A binder at this site had to satisfy the exposed backbone of a β-strand while accommodating the mixture of aliphatic, aromatic and charged side chains around it. The site belonged to a 3'-5' exonuclease from Betaproteobacteria, and the sequence used may represent one domain of the protein.

Target sequence: MNPDIILPPYPGILLSHVHLVQSLQEAEQAWGTLKNADVLGFDTESKPVFFKGQQSNGPHLIQLASDTEVFLFPILHAGQTTTVVKALLESPQILKVGFGLSDDHKRLHAKLGIMPNHVLDLSRAMREKGAGDLGAKTAVAQFFGMRLQKSKKVSTSNWAASPLNERQMKYAADDAQVALLVYRKWLALKALN

Starting minibinder, 63 residues: MSEAARRRYRALLREHRDAVREAKFRERDDGSYELDLVMAGGHAVVIYNNDDDTLLRALEEVL

This is the structural model for those sequences.
Amino acid sequence: MNPDIILPPYPGILLSHVHLVQSLQEAEQAWGTLKNADVLGFDTESKPVFFKGQQSNGPHLIQLASDTEVFLFPILHAGQTTTVVKALLESPQILKVGFGLSDDHKRLHAKLGIMPNHVLDLSRAMREKGAGDLGAKTAVAQFFGMRLQKSKKVSTSNWAASPLNERQMKYAADDAQVALLVYRKWLALKALN
Amino acid sequence: MSEAARRRYRALLREHRDAVREAKFRERDDGSYELDLVMAGGHAVVIYNNDDDTLLRALEEVL
């Protein structure tokens, strides 16, 4: 029996709680919502690179998630949004949590001059232990007993597209938020021990 | 990392030696810090920080 068939699907965030930030006014609203968070979920998405000698042109999307809302920051609009994104990502008062963030740090610095601060990467892949992928899908199964549905078609889609479609928005939002929710579950379990 | 921060870092690791199996610290090319931990439960965490105080705060949170 396939364990993936047995696990209930992870419902994920409702799109009505996902906010595509494309203007200064929307960035100010994101700031107002996120500035006092203790922890935010963090991820990025990048347009895939297909050929040898390639440089990643990413990130093309930055995601910041609270327990109830996710804000998506397309790099296309960085001229209007970077002040807010930089303040949140560099804040020593807000912990950012995510899976597999090493490349994200390099690309954010190179492309936008952002040096993320107070960041916790939950991926076992960062240890290089050969223990297999401890990404978002594995963590959701372990901590919530659910199957996070991840489409290879969406994950390798054009993240530089304008506008992003609903499948891209939900995929990116879920990836950032599950890191936060896994982190909170991990802390709750640690506190009981 | 300053000498005071190094002392606090080592004290935290010593105080919580049952929680952390391995710890590796390095300064990245851009001047930021990376701290790779293997926790007693077997999972890994990586902490990225830009200064001593933020590094120590993040370490305290996971310990």
């Amino acid at each position: 029996m396939n364990p993936d068939i047995i696990l209930p699907p992870y419902p994920g965030i409702l799109l009505s709680h996902v906010h595509l930030v494309q203007s200064l006014q929307e960035a100010e609203q994101a700031w107002g919502t996120l500035k006092n968070a203790d922890v935010l979920g963090f991820d990025t998405e990048s347009k895939p690179v297909f050929f040898k000698g390639q440089q990643s042109n990413g990130p093309h999307l930055i995601q910041l998630a609270s327990d109830t809302e996710v804000f998506l920051f397309p790099i296309l609009h960085a001229g209007q949004t970077t002040t807010v994104v930089k303040a949140l990502l560099e804040s020593p008062q807000i912990l950012k949590v995510g899976f597999g963030l090493s490349d994200d740090h390099k690309r954010l610095h190179a492309k936008l001059g952002i040096m993320p601060n107070h960041v916790l990467d939950l991926s076992r892949a960062m240890r290089e232990k050969g223990a297999g992928d401890l990404g978002a899908k594995t963590a959701v199964a372990q901590f919530f007993g659910m199957r996070l549905q991840k489409s290879k078609k969406v994950s390798t889609s054009n993240w530089a597209a304008s506008p992003l479609n609903e499948r891209q928005m939900k995929y990116a939002a879920d990836d950032a938020q599950v890191a936060l929710l896994v982190y909170r579950k991990w802390l709750a379990l640690k506190a009981l021990n | 990392m300053s000498e005071a921060a190094r002392r606090r870092y080592r004290a935290l690791l010593r105080e919580h030696r049952d929680a952390v199996r391995e710890a590796k610290f390095r300064e990245r090319d851009d001047g930021s810090y990376e701290l790779d931990l293997v926790m007693a439960g077997g999972h890994a965490v990586v902490i990225y920080n830009n200064d001593d105080d933020t590094l120590l705060r993040a370490l305290e949170e996971v310990l």

All structures and outcomes were computed, so statements about binding describe the predicted quality of an interface and were not tested by experiment.

In the starting model, the binder's third strand paired with the target through backbone hydrogen bonds, from V46 to target D121 and from Y48 to target H118 and V119. In the following loop, binder N50 lay against target M115 and N117, while the binder's second helix reached target P92, H118, L120, W186 and K190. This design was the first running best.

In step 1, N to R at position 49 ranked far worse than the start. Binder N49, on the third strand, had only grazed target N117 and H118, and the arginine variant could not be placed with confidence. A long, charged side chain may have been hard to accommodate so close to the paired strands.

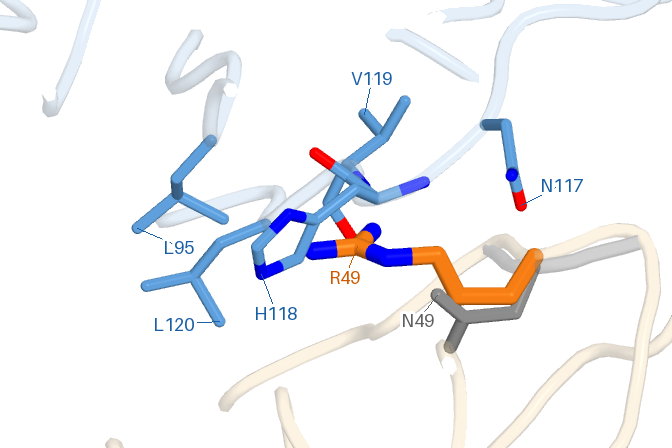
N to R at position 49, overlaid on the earlier pose, with the old side chain gray, the new one orange and target residues, including N117, H118 and V119, blue. Each close-up shows one of several predicted models, with close polar atoms joined by dashes; the text counts only contacts that most of the models share.

Step 2, D to S at position 51, was predicted to impair binding. This loop aspartate made only marginal contact with target N117, yet serine left no reliable pose. Its role may have lain in shaping the binder's own loop.

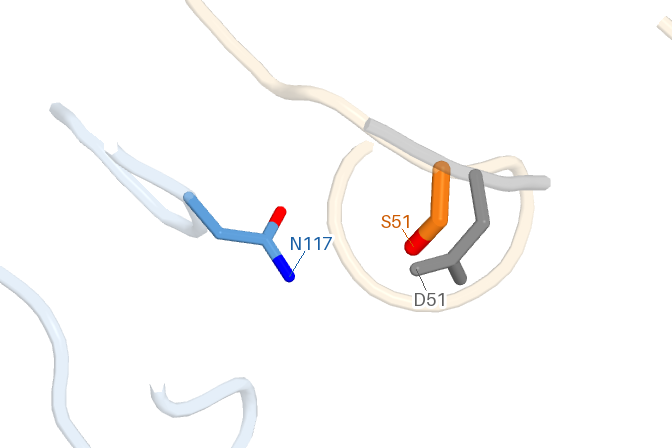
D to S at position 51, beside target N117.

With D to L at position 51 in step 3, computed binding went down sharply. Leucine resembles aspartate in its branching but cannot form side-chain hydrogen bonds, and the loss of a confident pose suggested that shape alone was insufficient beside target N117.

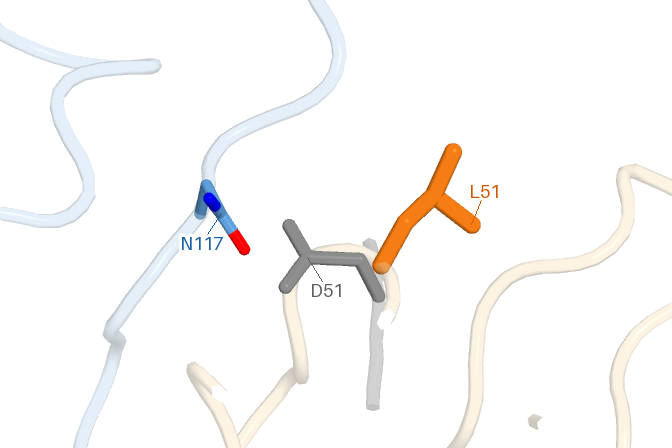
D to L at position 51, superimposed on the earlier pose with target N117.

Step 4 introduced D to Y at position 51, which ranked lower than the running best. The variant's placement was uncertain, so no contact could be assigned to the ring. A large aromatic group evidently did not replace what the small carboxylate supplied.

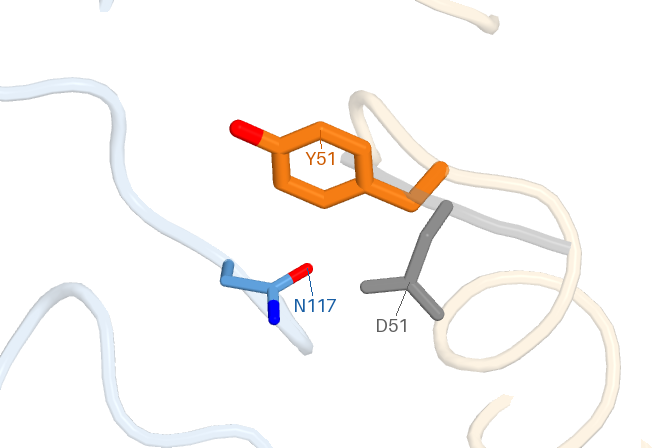
D to Y at position 51, shown with target N117.

N to R at position 50, in step 5, was predicted to be deleterious. The loop asparagine had rested against target M115 and N117 and hydrogen-bonded to the M115 backbone. Arginine gave no dependable pose, possibly because this version of the interface could not spare the bond made by the short amide.

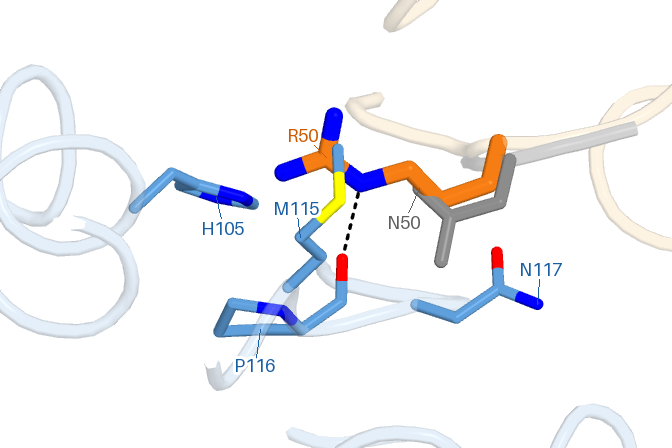
N to R at position 50, among target H105, M115, P116 and N117.

In step 6, R to D at position 28 ranked far lower. Binder R28, on the first strand, had lightly brushed target S102, H105 and K106, and the variant had no well-defined position on the target. Such slight contacts did not explain the large loss, although aspartate's poor fit to β-strands or the charge reversal may have disturbed the binder itself.

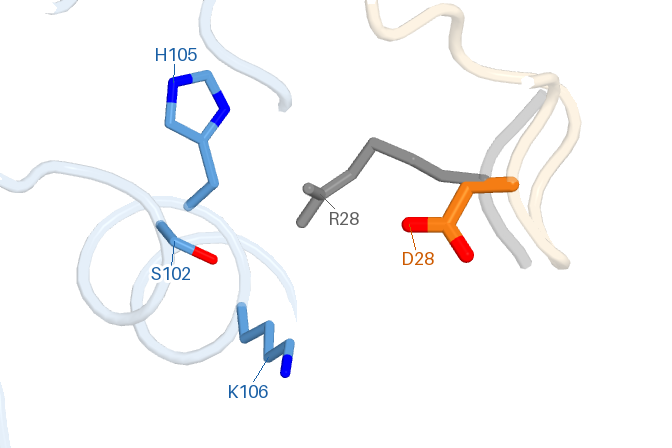
R to D at position 28, overlaid on the earlier pose near target S102, H105 and K106.

Step 7, D to E at position 51, ranked worse, leaving the start as the running best. Glutamate kept the negative charge and added one methylene group, but the complex was no longer modelled confidently. The position of the carboxylate therefore seemed to matter in the loop beside target N117.

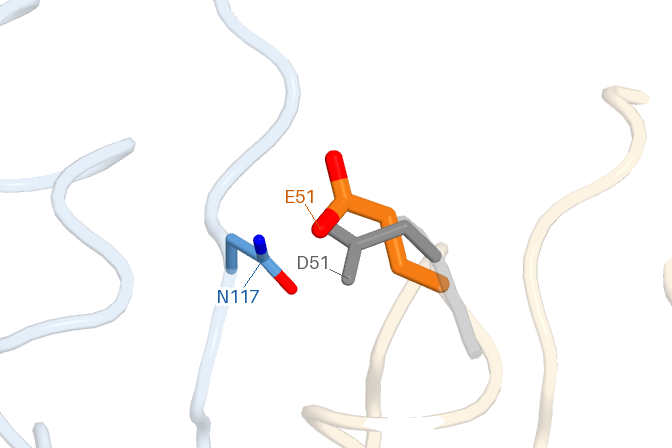
D to E at position 51, next to target N117.

In step 8, V to L at position 45 was predicted to improve binding greatly and was carried forward in a new running best. Valine on the third strand had contacted target L120, whereas leucine reached both L120 and W186. Binder H43 also came to rest on target A125, and binder A44 formed a backbone hydrogen bond with that residue. The longer side chain probably filled the hydrophobic patch more completely and helped seat this end of the strand.

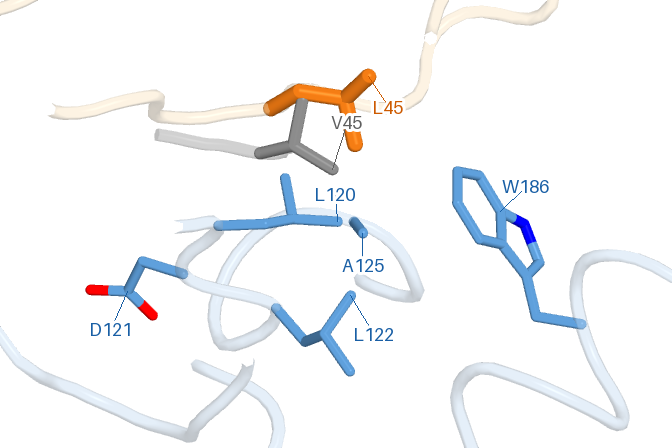
V to L at position 45, with target L120, L122, A125 and W186.

Computed binding went up with H to M at position 43 in step 9, and this variant became the running best. Histidine had lain against target A125, while methionine met target W186 instead. A flexible thioether suits the surface of an indole ring, and it plausibly extended the nonpolar cluster around binder L45.

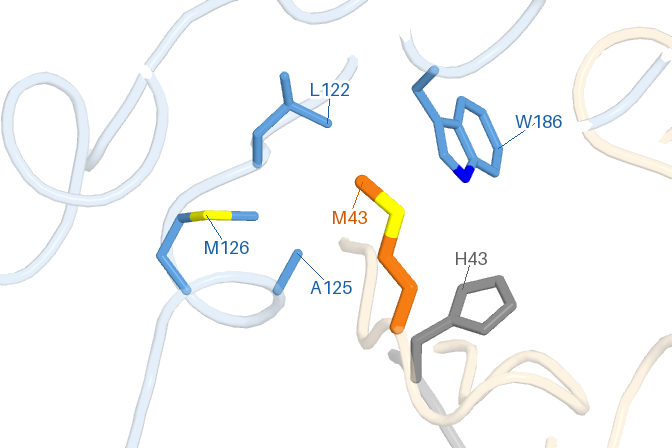
H to M at position 43, near target L122, A125, M126 and W186.

Step 10 repeated N to R at position 50, now alongside M43 and L45, and was predicted to be neutral. Arginine kept the contacts with target M115 and N117 and the main-chain bond to N117, but lost asparagine's hydrogen bonds to the backbone of target M115 and P116. The contrast with step 5 suggested that better packing elsewhere had made such bonds dispensable. The mutation was not retained.

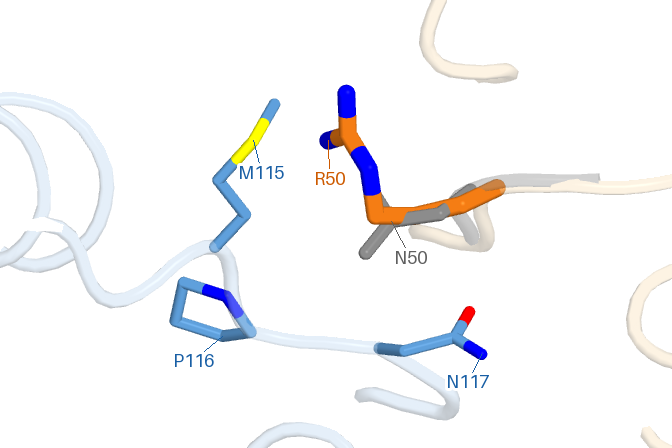
N to R at position 50, beside target M115, P116 and N117.

D to K at position 51 ranked far worse in step 11. Lysine, like aspartate, scarcely met target N117, but the hydrogen bond from binder E61 to target H118 disappeared. As in the other mutations at this position, removing aspartate may have altered the loop, here with consequences for the adjoining helix.

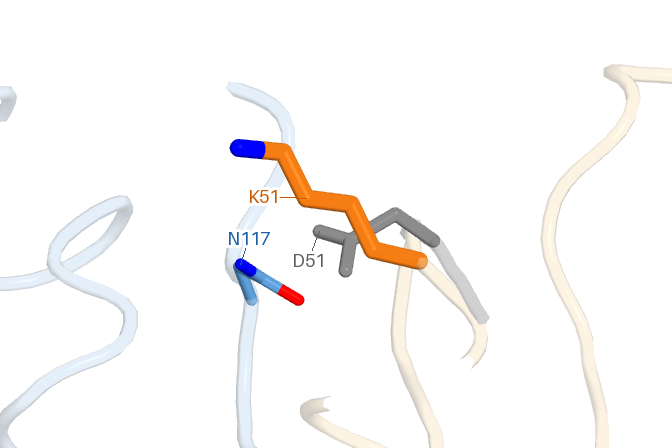
D to K at position 51, with target N117.

Step 12, V to W at position 62, was predicted to be strongly deleterious. At this end of the second helix, both residues contacted target W186 and bonded through their backbone to target K190, and the variant added a contact between binder D30 and target H109. These contacts did not account for the loss, though the bulky indole may have strained the fit of the helix.

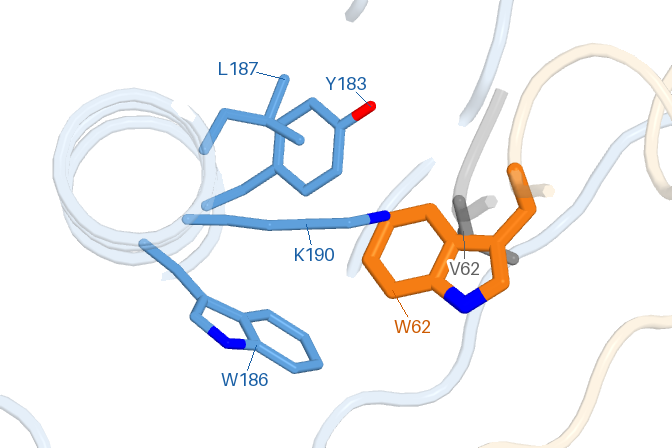
V to W at position 62, facing target Y183, W186, L187 and K190.

In step 13, N to A at position 49 ranked far higher and gave the next running best. Asparagine had only skimmed target N117, H118 and V119, and alanine remained in faint contact with the first two, so no new interaction explained the gain. Together with step 1, the result suggested that a small nonpolar residue let the strands settle together without crowding or burial of a polar group.

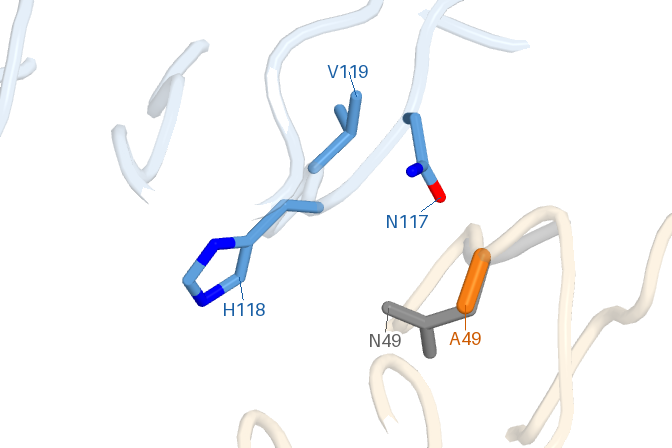
N to A at position 49, alongside target N117, H118 and V119.

Computed binding fell steeply in step 14 with T to W at position 54. Threonine, on the second helix, had sat against target N117 and H118, whereas the tryptophan variant could not be positioned reliably. There was probably too little room for an indole where the helix approached the target strand.

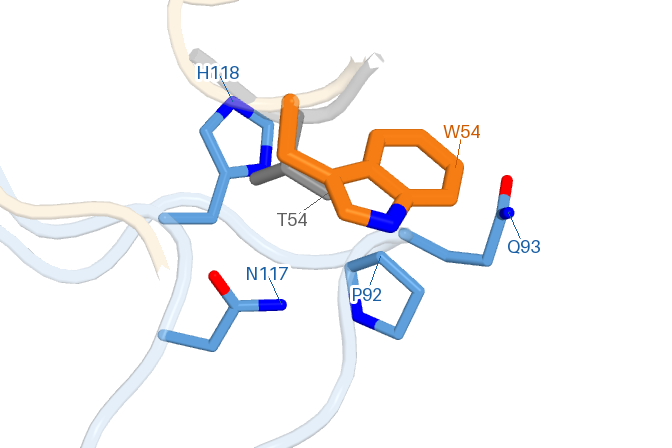
T to W at position 54, near target P92, Q93, N117 and H118.

Step 15, L to M at position 45, ranked about level with the running best and was not kept. Methionine still contacted target L120 and W186 but missed L122, which leucine reached in this background, and the backbone bond from binder V62 to target K190 was lost. Spanning L120 and W186, as valine had not, appeared to be the important property.

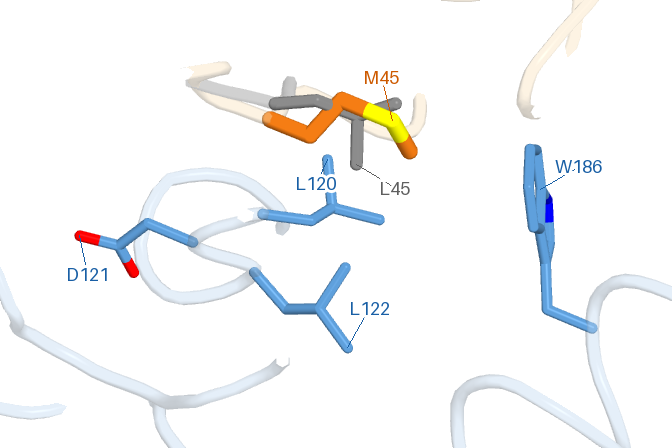
L to M at position 45, with target L120, D121, L122 and W186.

V to E at position 46, in step 16, left computed binding essentially unchanged, and valine stayed. Glutamate preserved the backbone bond to target D121 and formed a salt bridge while lying against target R124, but it also approached the negative charge of D121. Binder M43 and A44 gained interactions with target A125, while binder L45 lost touch with target L122. These gains and costs may have cancelled.

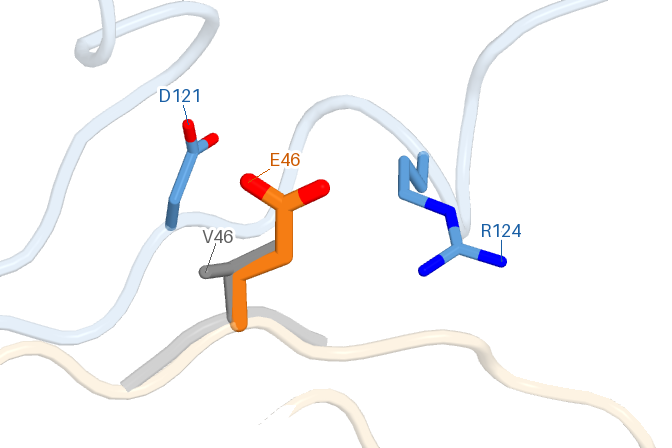
V to E at position 46, beside target D121 and R124.

In step 17, Y to Q at position 48 was predicted to be neutral and was not carried forward. Glutamine retained the backbone bonds to target H118 and V119 and the packing against V119. The ring's contact with target H105 was lost, as was that between binder L45 and target L122. This strand position thus seemed to depend more on its backbone than on aromaticity.

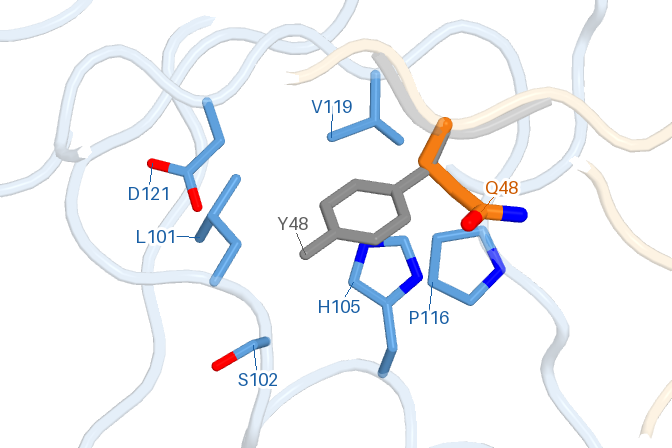
Y to Q at position 48, among target residues including H105, P116 and V119.

Step 18, R to F at position 57, ranked about the same, so the running best stood. The helix exchanged arginine's hydrogen bond to the backbone of target P92 for phenylalanine's packing against target H118. The polar and aromatic contacts were apparently of similar value.

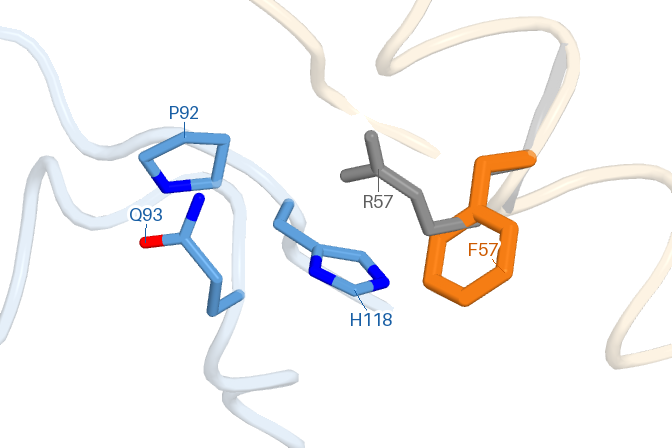
R to F at position 57, with target P92, Q93 and H118.

The best design overall was that of step 13, which combined V to L at position 45, H to M at position 43 and N to A at position 49. It ranked far better than the start, and its interface was predicted with confidence.

Final sequence: MSEAARRRYRALLREHRDAVREAKFRERDDGSYELDLVMAGGMALVIYANDDDTLLRALEEVL

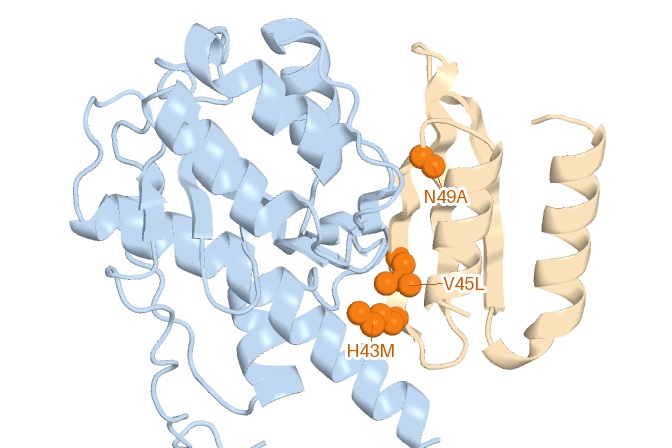
The final complex, with the target pale blue, the binder pale orange and the side chains that differ from the start as orange spheres.

Overall, the predictions favored a binder strand paired through the backbone of positions 46 and 48 with target H118, V119 and D121, with some freedom in those two binder side chains. They favored hydrophobic reach beside this pairing: leucine or methionine at position 45 to span target L120 and W186, and methionine at position 43, which met target F143 and W186 in the final model. Near target N117 and H118 they preferred compact binder residues, namely alanine at 49, aspartate at 51 and threonine at 54, while valine at 62 covered target L120 and W186 from the helix. Position 57 accepted arginine or phenylalanine, and position 50 tolerated arginine only in the better-packed background. The changes to avoid, by these predictions, were arginine at 49, tryptophan at 54 or 62, aspartate at 28 and every tested replacement of binder D51, even though positions 28, 49 and 51 made little direct contact with the target.